The binder covers a largely helical surface of UPF0122 protein MFMK1_002037 from Bacillota, where leucines, isoleucines and other hydrophobic side chains lie among charged ones. A 71-residue minibinder, it starts out meeting this surface with its second helix and first strand.

Target sequence: MLVKTTRMARLFDFYGELLTEKQQLMIELYYHHDLSLGEISDQLAVSRQAVHDNLRRTEKILQEYENKIKLISRYENITLEIIGLQNLLDEAVQDPHLKQRGKKMLDAVKEKLIP

Starting binder sequence: MRREKERFEEELEELAKETGSSFAELLPTDDGVELIVVRNPKGTDSEPLKEFYRKLLKVAELYNEFVRARR

Every structure and every effect on binding described here is computed by a model, not measured. Each design mutates the running best, initially the starting binder.

Q: Binder Leu56, in the second helix, rests against target Met105. What does L56I do?

A: It is predicted to weaken binding greatly, and the binder cannot be placed with confidence. Isoleucine branches closer to the backbone, which may suit the helix or its packing less well.

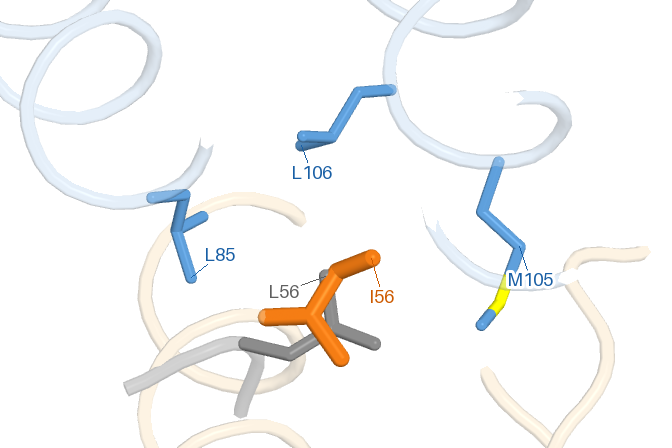
L56I near target Leu85, Met105 and Leu106, with the old side chain gray, the new one orange and target residues blue. In every panel, a dashed line is a polar contact in that particular model; only those that persist from model to model count as bonds in the text.

Q: In the same helix, binder Glu51 touches target Leu88, binder Phe52 sits among target Leu85, Leu88, Leu89, Gly102 and Leu106, and binder Ala69 meets target Arg74. How do E51F, F52L and A69I fare together?

A: The predicted effect is strongly negative, with no reliable pose. Leucine may underfill the space around the phenylalanine ring, though any of these mutations could be responsible.

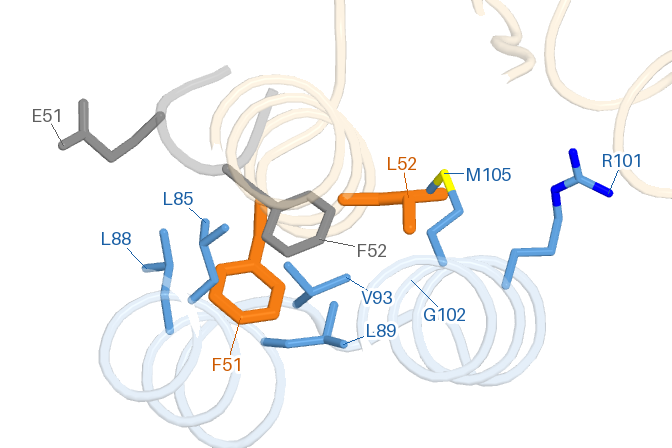
F52L and E51F laid onto the earlier design's pose, near target Leu85, Leu88, Leu89 and Gly102.

Q: Binder Leu62, also in the second helix, lies against target Ile78. What follows from L62W?

A: This mutation is predicted to weaken binding sharply. No dependable complex emerges, so crowding by the bulky indole ring is only a possible explanation.

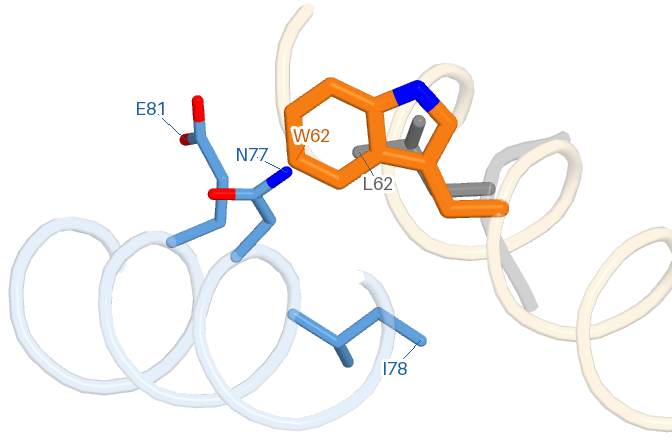
L62W beside target Asn77, Ile78 and Glu81.

Q: Midway along that helix, binder Val59 contacts target Glu81 and Leu85. What is the effect of V59L?

A: It is predicted to strengthen binding, and this design becomes the running best. The leucine contacts target Ile82 and Leu85, suggesting that its extra length reaches hydrophobic surface better. The binder's first helix also engages: its Glu11 forms a salt bridge with target Arg101, its Leu12 touches that arginine, and its Leu15 meets target Leu98.

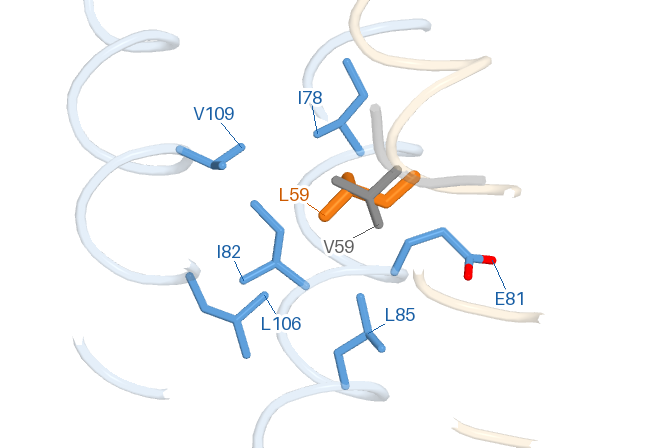
V59L among target Ile78, Glu81, Ile82 and Leu85.

Q: Binder Glu25, on the first strand, pairs with target Arg101 and touches Met105. Binder Phe52 lies in the target's leucine cluster, and binder Tyr63 meets target Val109, Lys112 and Leu113. What happens with E25Y, F52Y and Y63T?

A: The predicted effect is negative. Binder Tyr52 keeps the same neighbours, but Tyr25 cannot form the salt bridge and Thr63 only grazes target Ile78 and Val109. Lost charge pairing and thinner packing may both contribute.

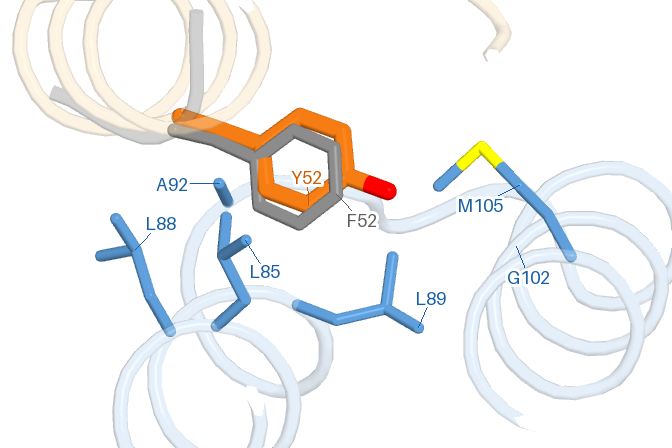
F52Y among target Leu85, Leu88, Leu89 and Ala92.

Q: Binder Leu15 touches target Leu98 and Arg101, binder Glu25 pairs with that arginine, and binder Glu51 rests on target Leu88. What about L15Y, E25A and E51D?

A: Together they are predicted to weaken binding severely, leaving the binder's placement uncertain. A bulkier ring or the missing charge could matter, but there are no trustworthy contacts to judge by.

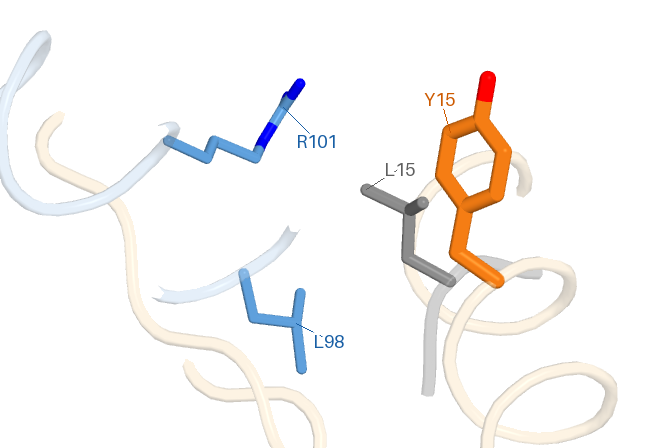
L15Y laid onto the earlier design's pose, beside target Leu98 and Arg101.

Q: Binder Glu11 pairs with target Arg101, binder Leu15 touches target Leu98 and Arg101, and binder Arg70, near the chain's end, meets target Leu71. How do E11K, L15P and R70V turn out?

A: The predicted effect is large and negative. Binder Val70 still meets target Leu71, while binder Lys11 and Pro15 make no lasting contact. Lysine may be repelled by the target arginine, and proline probably disturbs the first helix.

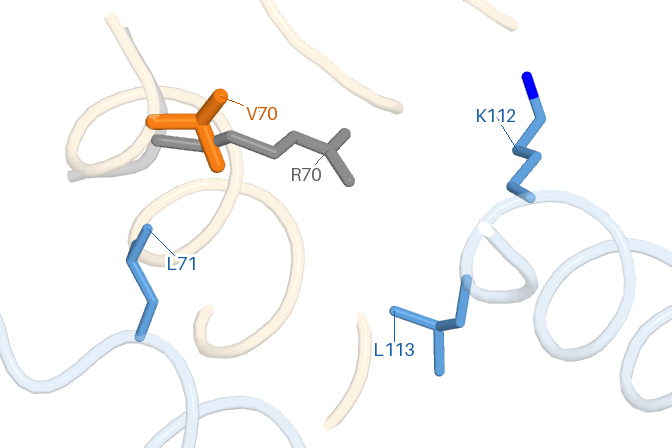
R70V near target Leu71, Lys112 and Leu113.

Q: In the running best, binder Leu62 touches target Ile78 and Glu81. What does L62R do?

A: It is predicted to weaken binding. The arginine forms a salt bridge with target Glu81 but leaves Ile78, and the binder's first helix loses contacts. Together with the tryptophan result, this suggests that a medium-sized hydrophobic side chain suits the position.

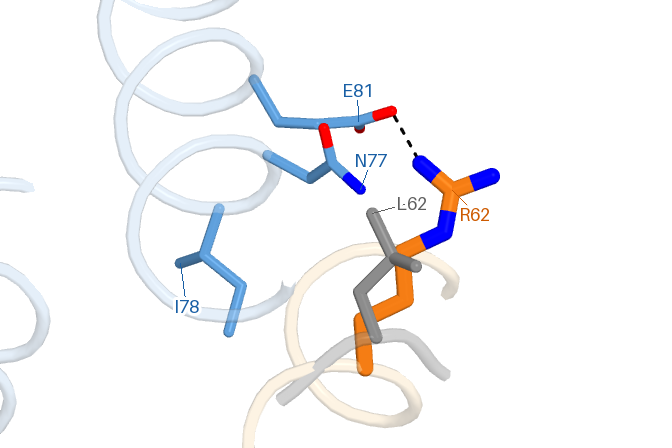
L62R beside target Asn77, Ile78 and Glu81.

Q: Binder Glu11 and Leu12 both contact target Arg101, while binder Leu59 sits against target Ile82 and Leu85. What comes of E11Q, L12M and L59F?

A: This combination has a negative predicted effect. Binder Gln11 loses the salt bridge and Met12 only brushes the arginine. Binder Phe59 additionally reaches target Ile78 and Val109, but binder Leu62 loses target Ile78. The ring may displace its neighbours, although its role is not isolated.

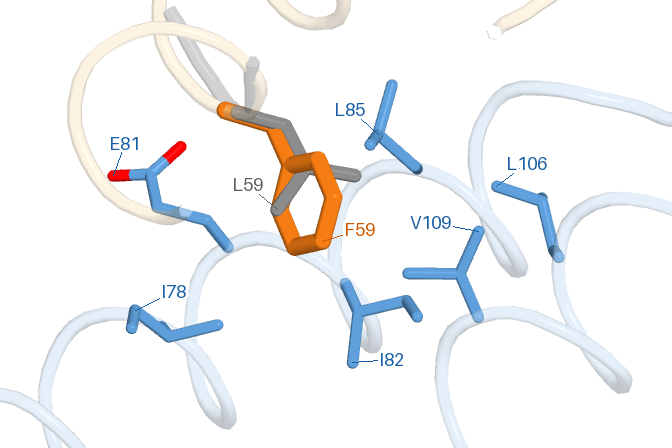
L59F among target Ile78, Ile82, Leu85 and Val109.

Q: Binder Leu15 meets target Leu98 and Arg101, and binder Lys58 grazes target Glu81. Late in the second helix, binder Phe66 nestles among target Phe14, Leu71, Tyr75, Ile78 and Leu113. How do L15W, K58D and F66Y fare?

A: They are predicted to weaken binding. Binder Trp15 touches target His97 and Leu98, and binder Asp58 has no stable partner. Binder Tyr66 hydrogen-bonds to the backbone of target Leu113 but loses Phe14. Placing an acid near target Glu81 is one plausible cost.

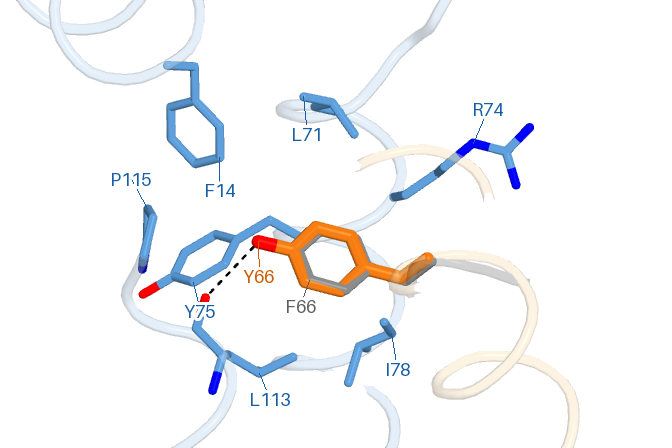
F66Y among target Phe14, Leu71, Tyr75, Ile78 and Leu113.

Q: On the first strand, binder Leu26 lies against target Met105. What is the effect of L26M?

A: The predicted effect is negative. The methionine contacts target Val109 instead, and the binder's first helix loses contacts with target Leu98 and Arg101. The more flexible, unbranched side chain may alter how the binder sits.

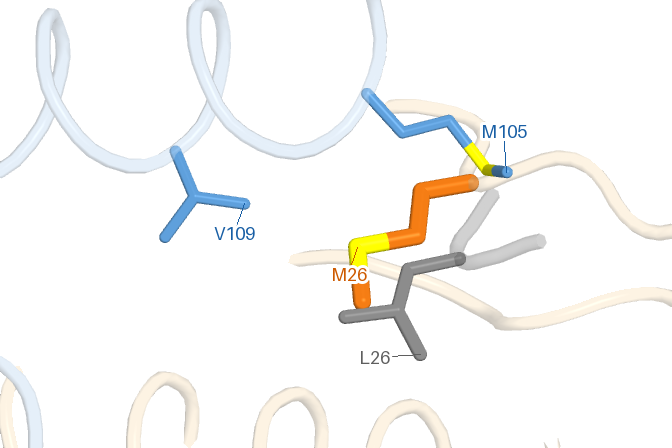
L26M near target Met105 and Val109.

Q: Binder Glu11 forms a salt bridge with target Arg101. What does E11A do on its own?

A: It is predicted to weaken binding greatly. Alanine makes no lasting contact, and nearby binder Leu12, Leu15 and Thr19 lose contacts too. The charge pair may help position the first helix in this design, but the milder loss in the design containing E11Q suggests that charge is not the whole explanation.

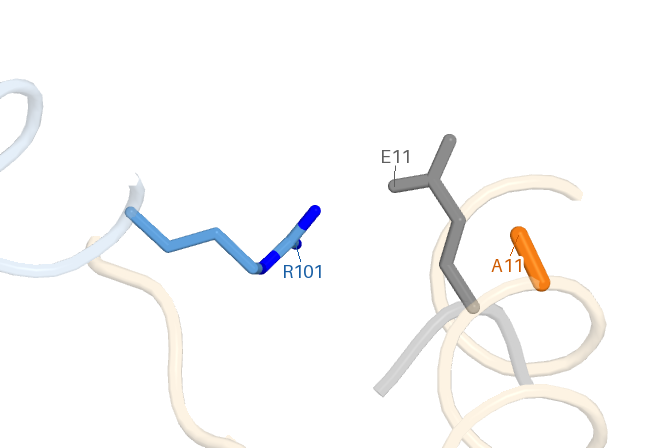
E11A beside target Arg101.

Q: Binder Lys58, in the second helix, makes only light contact with target Glu81. What happens with K58E?

A: Reversing the charge has a negative predicted effect. The new glutamate lies close to target Glu81, so repulsion between the acids is a likely cause.

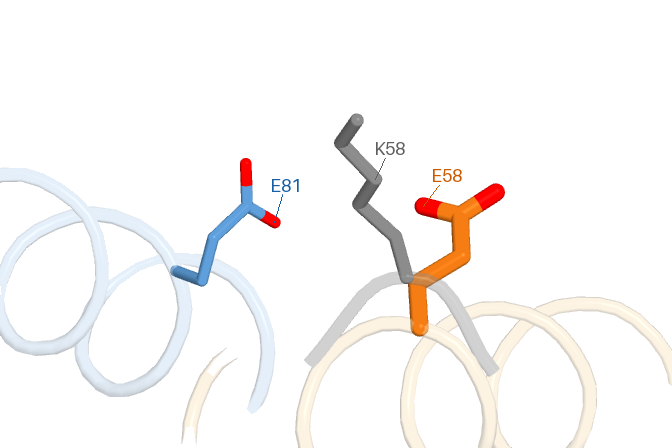
K58E beside target Glu81.

Q: Binder Tyr63 rests on target Val109, Lys112 and Leu113. How does Y63I compare?

A: Predicted binding is essentially unchanged, and the running best stays as it is. Isoleucine touches target Ile78 and Leu113, while binder Thr29 gains a backbone hydrogen bond to target Lys112. These contacts may compensate for the missing ring.

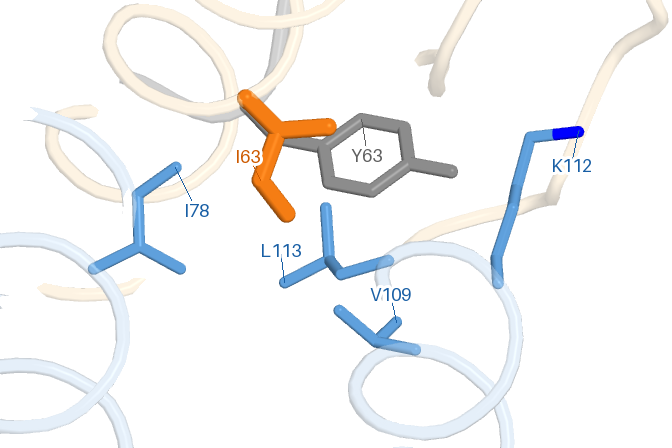
Y63I among target Ile78, Val109, Lys112 and Leu113.

Q: In the first helix, binder Leu15 contacts target Leu98 and Arg101. What follows from L15V?

A: The predicted effect is about neutral, and the mutation is not kept. Valine retains target Leu98 and exchanges Arg101 for His97, so a smaller hydrophobic side chain seems sufficient here.

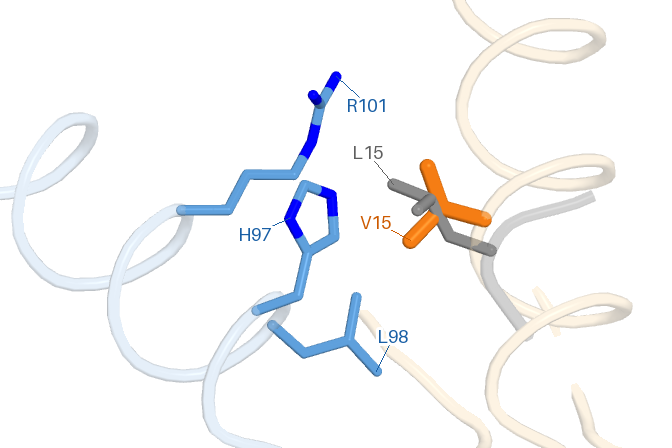
L15V near target His97, Leu98 and Arg101.

Q: Binder Glu11 pairs with target Arg101, binder Lys55 lies along target Leu85, and binder Lys58 brushes target Glu81. What do E11L, K55Q and K58G do?

A: The design is predicted to weaken binding. Binder Gln55 still touches target Leu85, but binder Leu11 and Gly58 have no persistent partners. Removing complementary charges may be costly, and glycine may loosen the second helix.

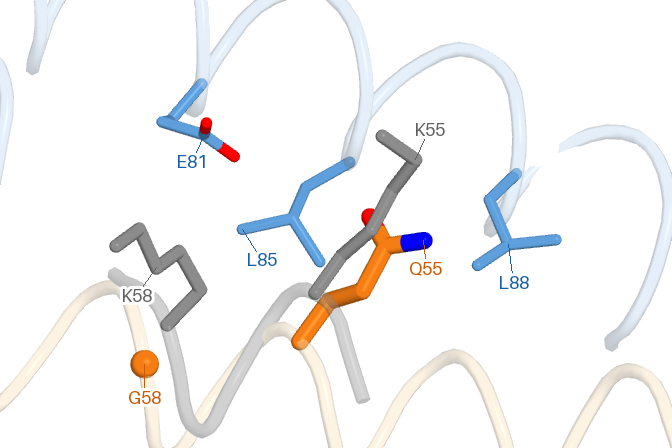
K55Q and K58G near target Glu81, Leu85 and Leu88.

Q: Binder Pro28, on the first strand, grazes target Lys112. Binder Tyr63 meets target Val109, Lys112 and Leu113, and binder Phe66 sits among target Phe14, Leu71, Tyr75, Ile78 and Leu113. What comes of P28D, Y63F and F66Y?

A: The predicted effect is positive, and all three mutations enter the running best. Binder Asp28 forms a salt bridge with target Lys112, and binder Phe63 keeps the tyrosine's partners. Binder Tyr66 retains its pocket, adding contact with target Ile114 and a hydrogen bond to that residue's backbone. The binder's first helix loses contacts, including the Glu11 salt bridge. New polar interactions around preserved hydrophobic packing probably outweigh this, but no single mutation can take the credit, and F66Y also appears in an earlier design with a negative predicted effect.

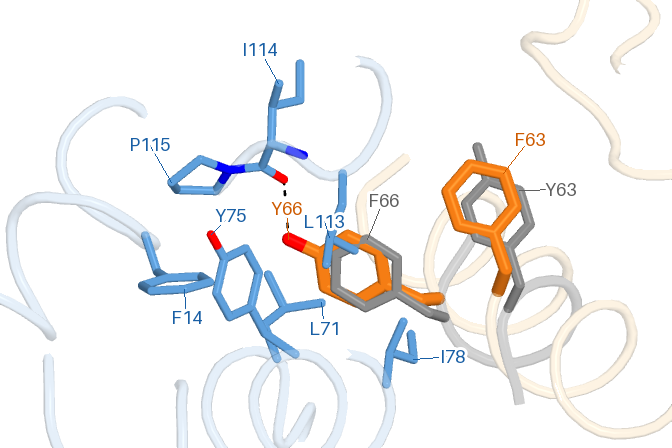
F66Y and Y63F near target Phe14, Leu71, Tyr75, Leu113 and Ile114.

Q: Binder Thr19 now has no stable target contact, binder Lys55 lies along target Leu85, and binder Leu62 only skims target Ile78 and Glu81. How do T19G, K55R and L62R fare?

A: They are predicted to weaken binding. Binder Arg55 keeps target Leu85 and adds a salt bridge to Glu81, while binder Gly19 and Arg62 gain nothing. The hydrogen bond from binder Tyr66 moves from target Ile114 to Leu113. L62R is a plausible contributor, given its negative predicted effect alone, but the contacts do not settle the cause.

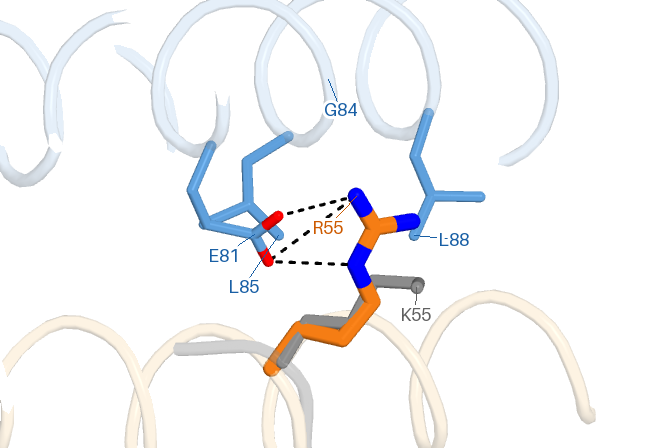
K55R near target Glu81, Gly84, Leu85 and Leu88.

The best design overall carries P28D, V59L, Y63F and F66Y, which together are predicted to strengthen binding greatly over the starting binder.

Final binder sequence: MRREKERFEEELEELAKETGSSFAELLDTDDGVELIVVRNPKGTDSEPLKEFYRKLLKLAELFNEYVRARR

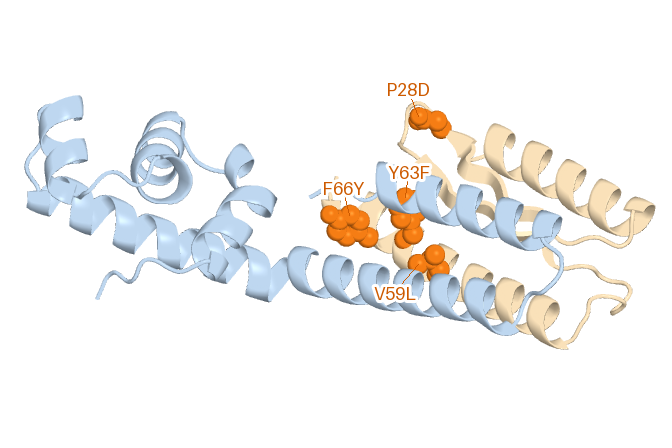
The whole final complex, with the target pale blue, the binder pale orange and the side chains that differ from the start as orange spheres.

For this target, the predictions favor a hydrophobic stripe along the binder's second helix. Binder Phe52 fills the cluster of target Leu85, Leu88, Leu89 and Leu106, and leucine is preferred to valine at binder position 59, against target Ile82 and Leu85. Binder position 63 accepts an aromatic ring or isoleucine beside target Leu113. Binder position 66 places an aromatic ring among target Phe14, Leu71 and Tyr75, where tyrosine can also hydrogen-bond to the backbone. Leucine remains the favored choice at binder positions 26, 56 and 62.

Around this stripe, the predictions favor complementary charges: binder Asp28 opposite target Lys112, and binder Lys58 opposite target Glu81. Binder Glu11 is worth keeping, although its salt bridge to target Arg101 is absent from the final model. They argue against an acid at binder position 58, tryptophan or arginine at 62, isoleucine at 56, methionine at 26 and alanine at 11. An added salt bridge is not enough by itself, and appears most useful where the hydrophobic packing stays intact.